The target is a thioesterase from Actinomycetes, or possibly one domain of it. A 68-residue minibinder is modeled against a site formed by the target's N-terminal stretch, the end of an internal helix and a helix near the C-terminus.

Target sequence: MTALKLQNASLVEYQVVVPIRWSDQDVNKHVNNATIVTLIEESRIQWLNKDAAKVGITTFDCPKVVVDLSVQYKLPVSAKSELSVKISTERIGNTSFVLRYRGVQAGEEVFQARTVLVVLDEETERPRVISFEERTYLSAYLVEGDSKS

Starting binder: FSPSERREVMALVRAIYEEGSREAYRALRAMVRRRYPSEEELERARHEPMVAMMLRALFDYAARYLPQ

Co-folded model of the target and the binder:
């Protein structure tokens, strides 16, 4: 029982509802594309800075840099419905990791995104090795088929 | 999860990944079964980060060390 359930449970995404302010919309009542990048970042902060701290992993508060960002804007985003952002881990390297994002509103995928992040040493500001705890946290949401290197 | 429970989980997860500990695997699996005795309860909880880490460690152990 548990073994079969665990095998089927390997495909989990982190989920968070990200608030949209009425003022985030343009004259067409759509959230503009630059603001969507901010909403993506807010979703990541909730996952890595806030929720990880609740399980005792506080090193994600240390510096990280986004070295690549891509967004595919699928449908207009509005303030009339909740925006749910679903996050998964595409790859975990030695000093970097890759995240995938799906924005969902009213049952429709409104955007897809991908970021590459590098973890930095607080003192030197150079790339540092991802810790065991960080790797374990990221691995919990690793996408099947893309996880091995 | 209480602070002591979080430390226990992380110690078991570390033993699974770093040592391939069968005892840690069994202990972690028992903890999950005890806390989420039904498939419905587990499915509702699996999105929580602590649970996601526990389940991933169990899955990775089974994939590496247990027969198909």
């Amino acid at each position: 029982m548990t073994a079969l359930k665990l095998q089927n449970a390997s495909l989990v995404e982190y989920q968070v509802v990200v608030p949209i302010r009425w003022s985030d919309q343009d004259v067409n009542k759509h959230v503009n594309n630059a603001t969507i990048v901010t909403l993506i970042e807010e979703s990541r902060i909730q996952w890595l800075n806030k929720d990880a701290a609740k399980v005792g992993i506080t090193t994600f508060d240390c510096p990280k840099v986004v070295v690549d960002l891509s967004v595919q804007y699928k449908l207009p985003v509005s303030a009339k419905s909740e925006l749910s952002v679903k996050i998964s881990t595409e790859r975990i390297g030695n000093t970097s990791f890759v995240l995938r994002y799906r924005g969902v509103q009213a049952g429709e995928e409104v955007f897809q995104a991908r970021t590459v992040l590098v973890v930095l040493d607080e003192e030197t500001e150079r790339p540092r090795v991802i810790s065991f705890e960080e790797r374990t946290y990221l691995s919990a949401y690793l996408v099947e088929g893309d996880s091995k290197s | 999860f209480s602070p002591s429970e979080r430390r226990e989980v992380m110690a078991l997860v570390r033993a699974i990944y770093e040592e391939g500990s069968r005892e840690a695997y069994r202990a972690l699996r028992a903890m999950v079964r005890r806390r989420y005795p039904s498939e419905e309860e587990l499915e509702r909880a699996r999105h929580e980060p602590m649970v996601a880490m526990m389940l991933r460690a169990l899955f990775d152990y089974a994939a590496r060390y247990l027969p198909q």

The structures here are computed rather than measured, so read every effect on binding as a prediction. Each mutant is made from, and compared with, the parent sequence, meaning the best binder so far.

## Mutant 1: Phe59Met

Phe59Met leaves computed binding about level. In binder helix 4, Phe59 rests on target Gln7, while the flexible methionine also reaches Leu6 and Ser10. The wider contact brings no clear benefit, and the parent sequence stays.

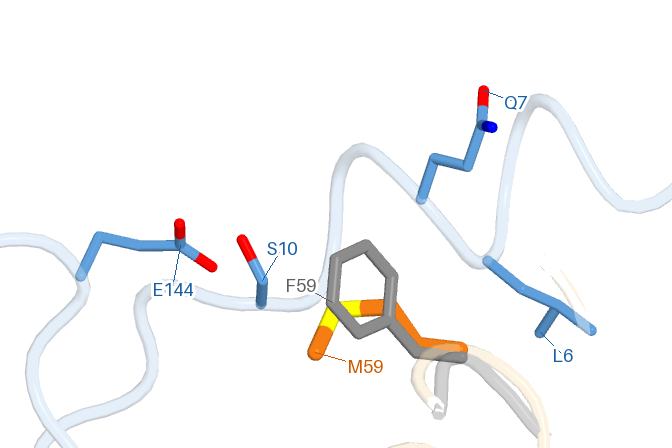
Phe59Met beside target Leu6, Gln7 and Ser10, with the old side chain gray, the new one orange and target residues blue. Dashes in these pictures mark polar contacts in a single prediction; the description keeps to bonds found in a majority of the models.

## Mutant 2: Arg6Ile + Arg14Met + Met53Ile

Computed binding goes down with Arg6Ile + Arg14Met + Met53Ile. In helix 1, the binder gives up Arg6's hydrogen bond to the target Lys54 backbone and Arg14's salt bridge to target Glu133. In helix 4, the shorter, branched Ile53 keeps target Val55, Thr136 and Tyr137 but misses Ala140. Any of these losses could contribute.

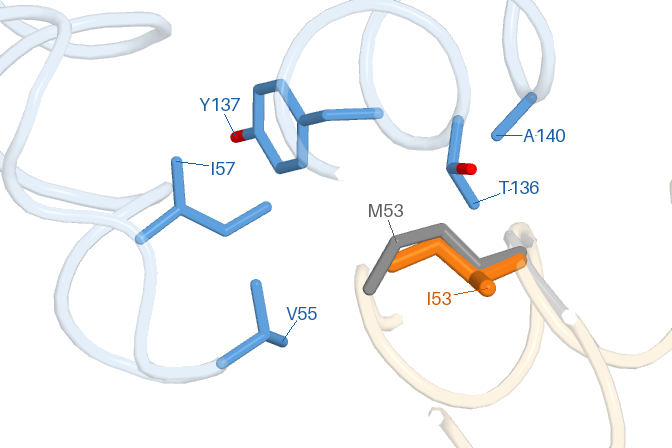
Met53Ile among target Val55, Thr136, Tyr137 and Ala140.

## Mutant 3: Arg14Glu + Glu48Gln + Met50Leu

Arg14Glu + Glu48Gln + Met50Leu sends computed binding sharply down. Glu14 still lies against target Phe132, but it replaces the salt bridge with a negative charge near Glu133, a plausible source of repulsion. Gln48 and Leu50 keep their predecessors' contacts, although binder His47 loses its backbone hydrogen bond to target Tyr141.

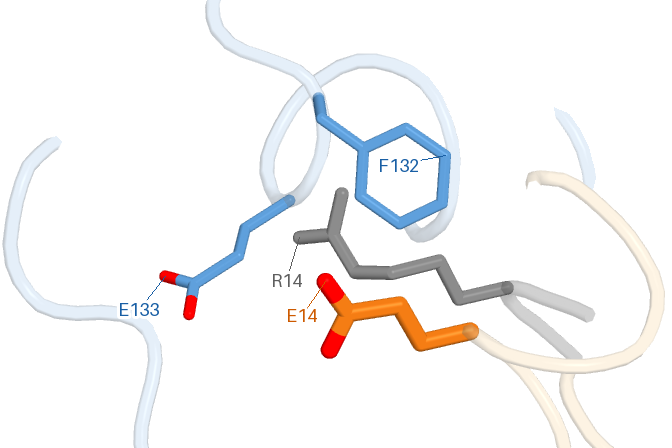
Arg14Glu next to target Phe132 and Glu133.

## Mutant 4: Arg14Met + His47Arg + Met53Asn

With Arg14Met + His47Arg + Met53Asn, computed binding falls a long way. The binder shifts on the target, Met14 cannot form the salt bridge, and Arg47 lacks the loop's hydrogen bond to target Tyr141. Asn53 bonds to the target Thr136 backbone but leaves Val55 and Tyr137, suggesting that a small polar group poorly replaces methionine's hydrophobic reach.

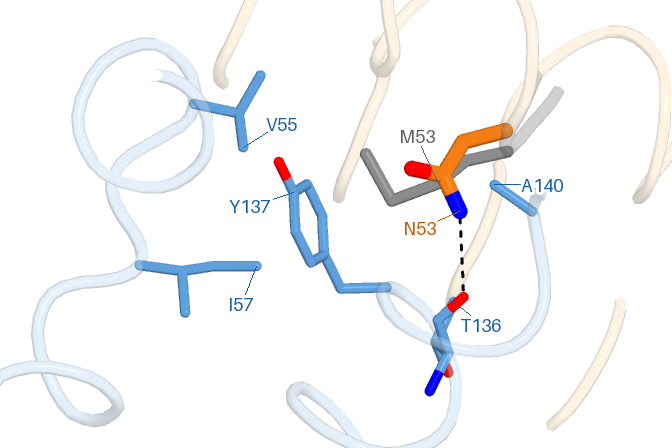
Met53Asn with target Val55, Thr136, Tyr137 and Ala140.

## Mutant 5: Arg33Leu + Glu39Trp + Phe59Arg

Computed binding goes up for Arg33Leu + Glu39Trp + Phe59Arg. In helix 2, Arg33 only grazes target Thr2, whereas leucine settles against Met1 and Leu6. In helix 3, Trp39 retains glutamate's contact with target Lys5 and adds Met1, while Arg59 trades target Gln7 for Leu11. Better cover of the hydrophobic N-terminal residues is a likely explanation, though no change is isolated. All three enter the parent sequence.

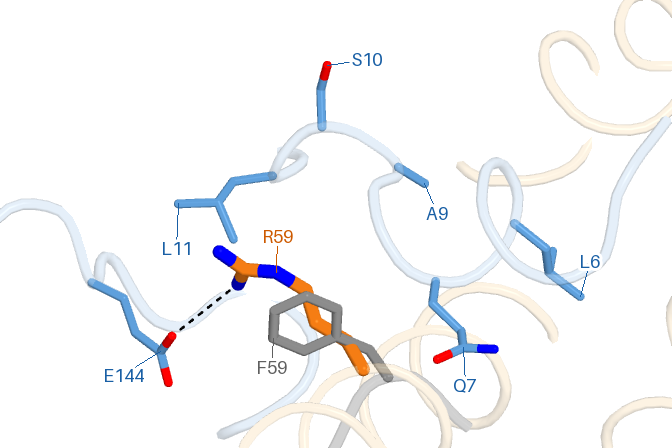
Phe59Arg near target Gln7 and Leu11.

## Mutant 6: Arg6Glu + Trp39Arg + His47Glu

The combination Arg6Glu + Trp39Arg + His47Glu lowers computed binding. Arg39 makes no lasting contact where tryptophan covers target Met1 and Lys5, perhaps because a positive charge is ill suited beside lysine. Glu6 and Glu47 still touch target Val55 and Val12, respectively, but lose the hydrogen bonds to Lys54 and Tyr141.

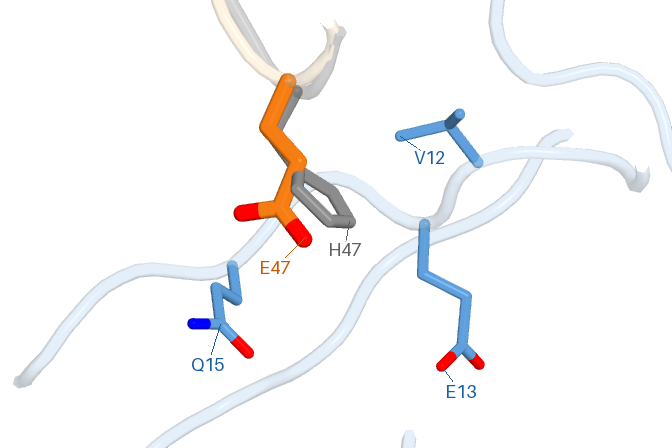
His47Glu alongside target Val12, Glu13 and Gln15.

## Mutant 7: Val13Asn + Leu55Ile

Val13Asn + Leu55Ile raises computed binding. In helix 1, Asn13 keeps valine's contact with target Phe132 and adds Thr136, whose hydroxyl may suit a polar neighbor. Ile55, in helix 4, only brushes target Leu6 and Ala9. Elsewhere, binder Met10 gains target Phe132 and binder Arg59 bonds to the target Ala9 backbone, so the benefit may be partly indirect. Both changes are carried forward.

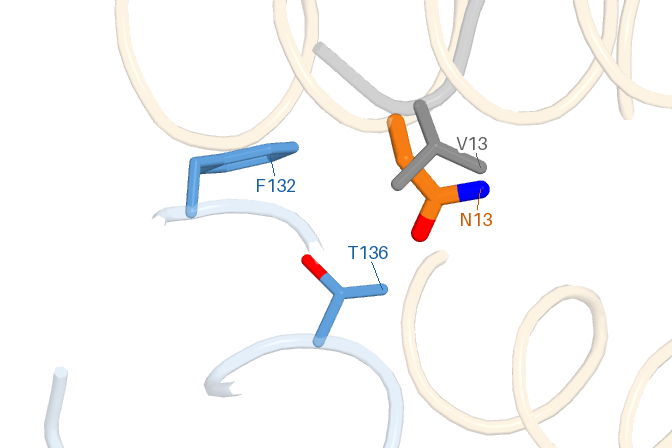
Val13Asn facing target Phe132 and Thr136.

## Mutant 8: Arg26Glu

Computed binding holds roughly steady with Arg26Glu. Neither residue at this helix 2 position stays in touch with the target, which probably explains why reversing the charge is tolerated. New hydrogen bonds from binder Glu43 to target Ser10 bring no clear advantage, and the change is not kept.

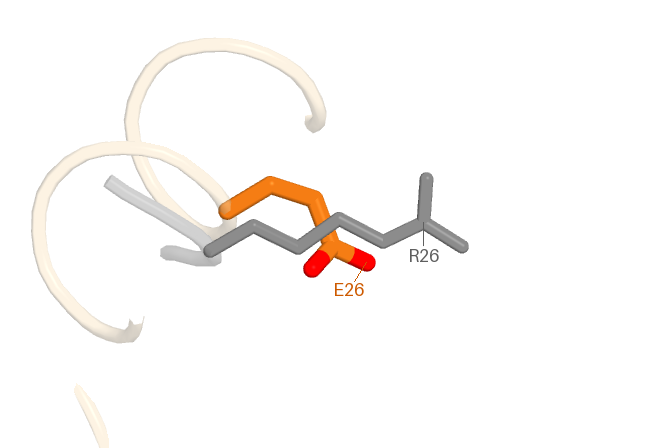
Arg26Glu, with no target residue near enough to draw.

## Mutant 9: Arg29Met + Leu33Tyr

Arg29Met + Leu33Tyr makes little difference to computed binding. In helix 2, Met29 adds target Leu6 to arginine's contact with Ala3. Tyr33 keeps target Leu6, reaches Thr2 and Ala3, and hydrogen bonds to the Ala3 backbone. The richer contacts do not explain the flat result, and the parent sequence stands.

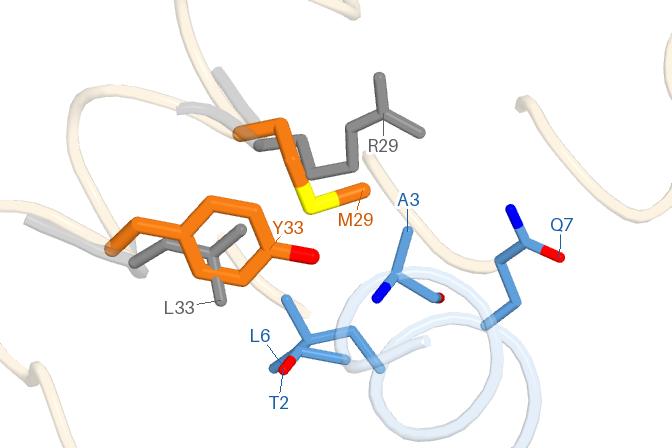
Arg29Met + Leu33Tyr around target Thr2, Ala3 and Leu6.

## Mutant 10: Val32Ala

Val32Ala drives computed binding steeply down. Val32, in helix 2, presses on target Leu6, and alanine is too short to maintain that contact. The binder moves, separating its Trp39 from target Lys5 and its Met53 from target Ala140. This single change suggests that a snug hydrophobic fit here helps position the whole interface.

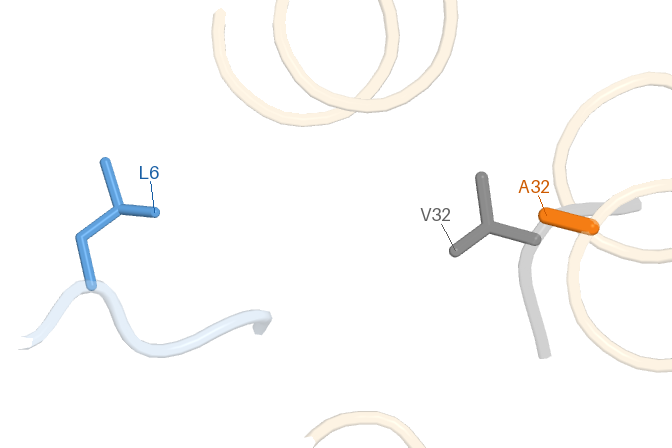
Val32Ala opposite target Leu6.

## Mutant 11: Met53Gly + Asp60Gly + Leu66Lys

A large drop in computed binding follows Met53Gly + Asp60Gly + Leu66Lys. The mutant has no reliable docked position, so its contacts are unknown. In the parent sequence, Met53 spans target Val55, Thr136, Tyr137 and Ala140, while Asp60 and Leu66 hardly meet the target. Removing the methionine side chain is a likely cause, but two glycines could also destabilize helix 4.

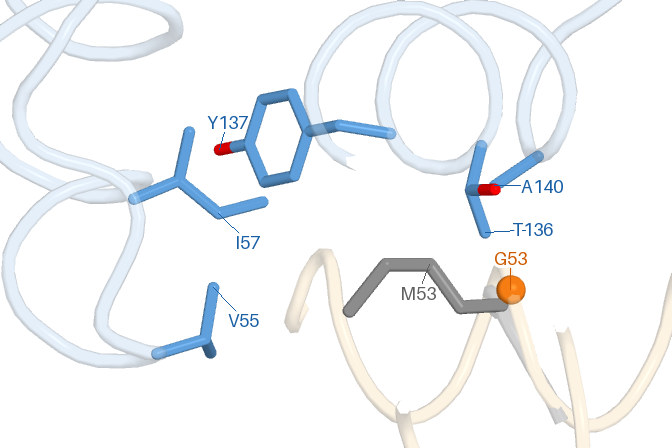
Met53Gly, laid onto the parent sequence's pose, with target Val55, Thr136, Tyr137 and Ala140.

## Mutant 12: Arg6Pro

With Arg6Pro, computed binding goes up. In the current parent sequence, Arg6 lacks its earlier hydrogen bond and simply touches target Val55, as proline also does. Binder Met10 gains target Ile57 and binder Pro49 gains target Tyr14, while binder Asn13 leaves target Phe132. The compact, rigid ring, early in helix 1, may let the surfaces settle together. Pro6 joins the parent sequence.

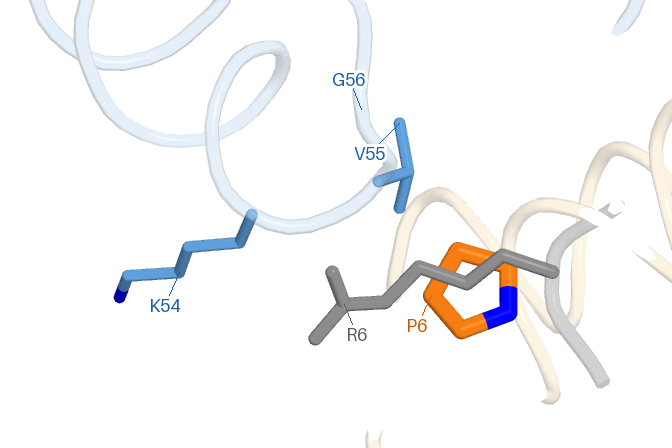
Arg6Pro by target Lys54, Val55 and Gly56.

## Mutant 13: Ala52Tyr

Computed binding goes far down with Ala52Tyr. Ala52, in helix 4, sits against target Tyr141. Tyrosine also reaches target Leu11, Val12 and Ala140, and bonds to the Val12 and Glu13 backbones. However, binder His47 loses target Gln15 and its hydrogen bond to Tyr141, and binder Pro49 loses target Tyr14. The bulky ring seems to gain its contacts by displacing its neighbors.

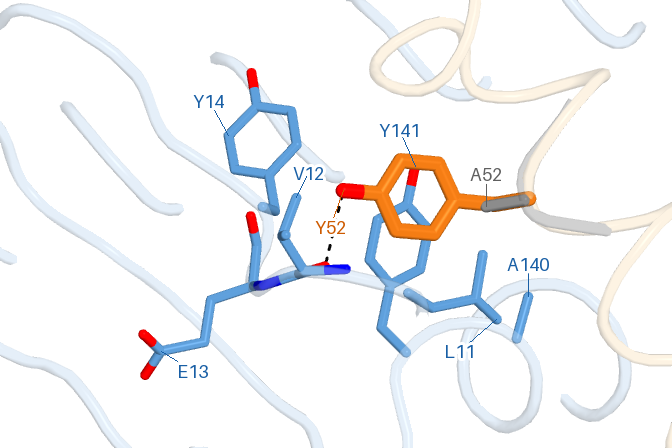
Ala52Tyr amid target Leu11, Val12, Glu13, Ala140 and Tyr141.

## Mutant 14: Trp39Glu + His47Glu + Met53Leu

Trp39Glu + His47Glu + Met53Leu brings computed binding down. Glu39 scarcely touches target Lys5, giving up tryptophan's cover of Met1 and Ala9. Glu47 exchanges target Gln15 for Val12 but preserves the bond to Tyr141. Leu53, though hydrophobic, loses target Tyr137 and Ala140, hinting that methionine's shape matters too.

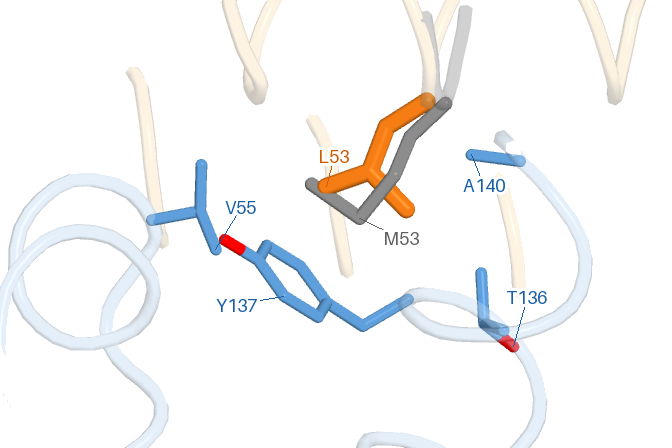
Met53Leu against target Val55 and Thr136, with Tyr137 and Ala140 nearby.

## Mutant 15: Tyr36Gly

Computed binding declines with Tyr36Gly. This loop tyrosine just skims target Met1, and glycine makes no stable contact. Binder His47 also loses target Gln15, but these small differences explain little. Glycine may loosen the connection between helices 2 and 3.

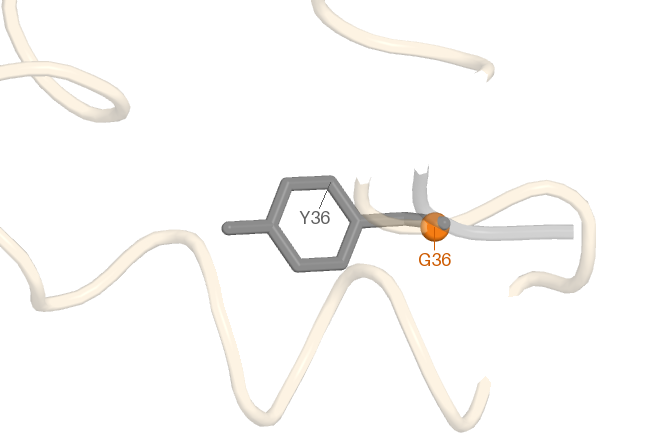
Tyr36Gly, with no target residue within drawing range.

## Mutant 16: Met10Pro + Asn13Val + Trp39Tyr

Met10Pro + Asn13Val + Trp39Tyr pushes computed binding down heavily. Pro10 abandons methionine's contacts with target Ile57, Phe132, Glu133 and Thr136. Unlike Pro6, it lies well inside helix 1, where proline tends to break backbone hydrogen bonding. Val13 only grazes the target, and Tyr39 keeps target Lys5 but loses Met1 and Ala9, so the cost may be shared.

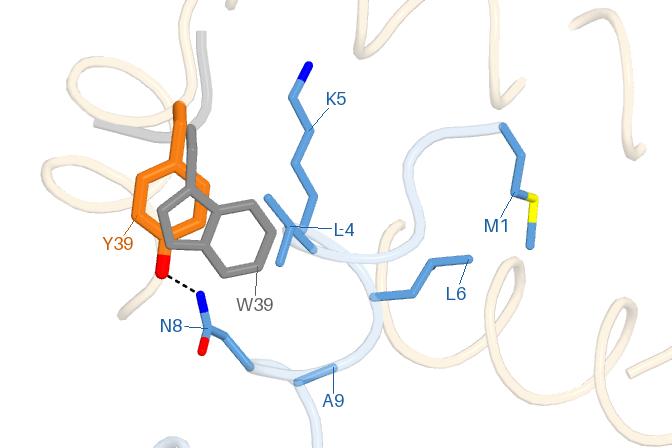
Trp39Tyr near target Met1, Lys5 and Ala9.

## The resulting binder

Mutant 12 is the best overall, with computed binding far above the start and a confidently predicted interface. It carries Arg6Pro + Val13Asn + Arg33Leu + Glu39Trp + Leu55Ile + Phe59Arg.

Final binder: FSPSEPREVMALNRAIYEEGSREAYRALRAMVLRRYPSWEELERARHEPMVAMMIRALRDYAARYLPQ

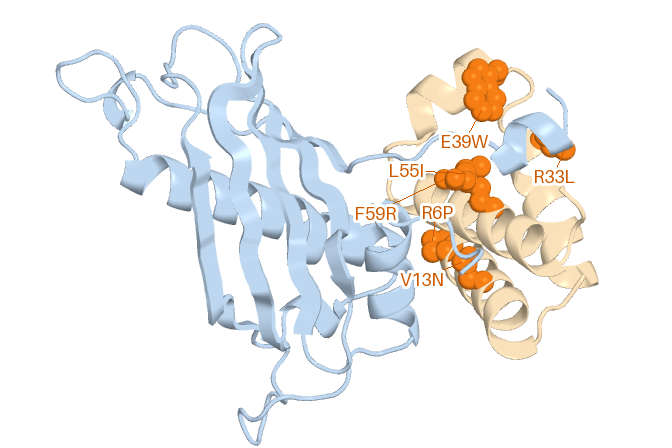
The final complex, with the target pale blue, the binder pale orange and side chains that differ from the start as orange spheres.

## What this target wants

At the target's N-terminus, the predictions favor hydrophobic cover: binder Val32 against Leu6, Leu33 against Met1 and Leu6, and a broad Trp39 over Met1, Lys5 and Ala9. Binder Arg59 adds a hydrogen bond to the target backbone.

Across target Val55 and the C-terminal helix, they favor compact Pro6, long, flexible Met10 and Met53, polar Asn13 near target Thr136, and positive Arg14 opposite target Glu133. Beside target Tyr141, they favor small Ala52 and the backbone hydrogen bond from His47. Only positions 6, 32 and 52 among these have single changes showing a clear effect, so the other preferences are less certain.

The predictions argue against shrinking binder Val32, crowding position 52, glycine at 36 and, more tentatively, replacing Met53, placing an acid at 14 or putting glycine or proline in mid-helix. Extra contacts appear useful only when the surrounding ones survive.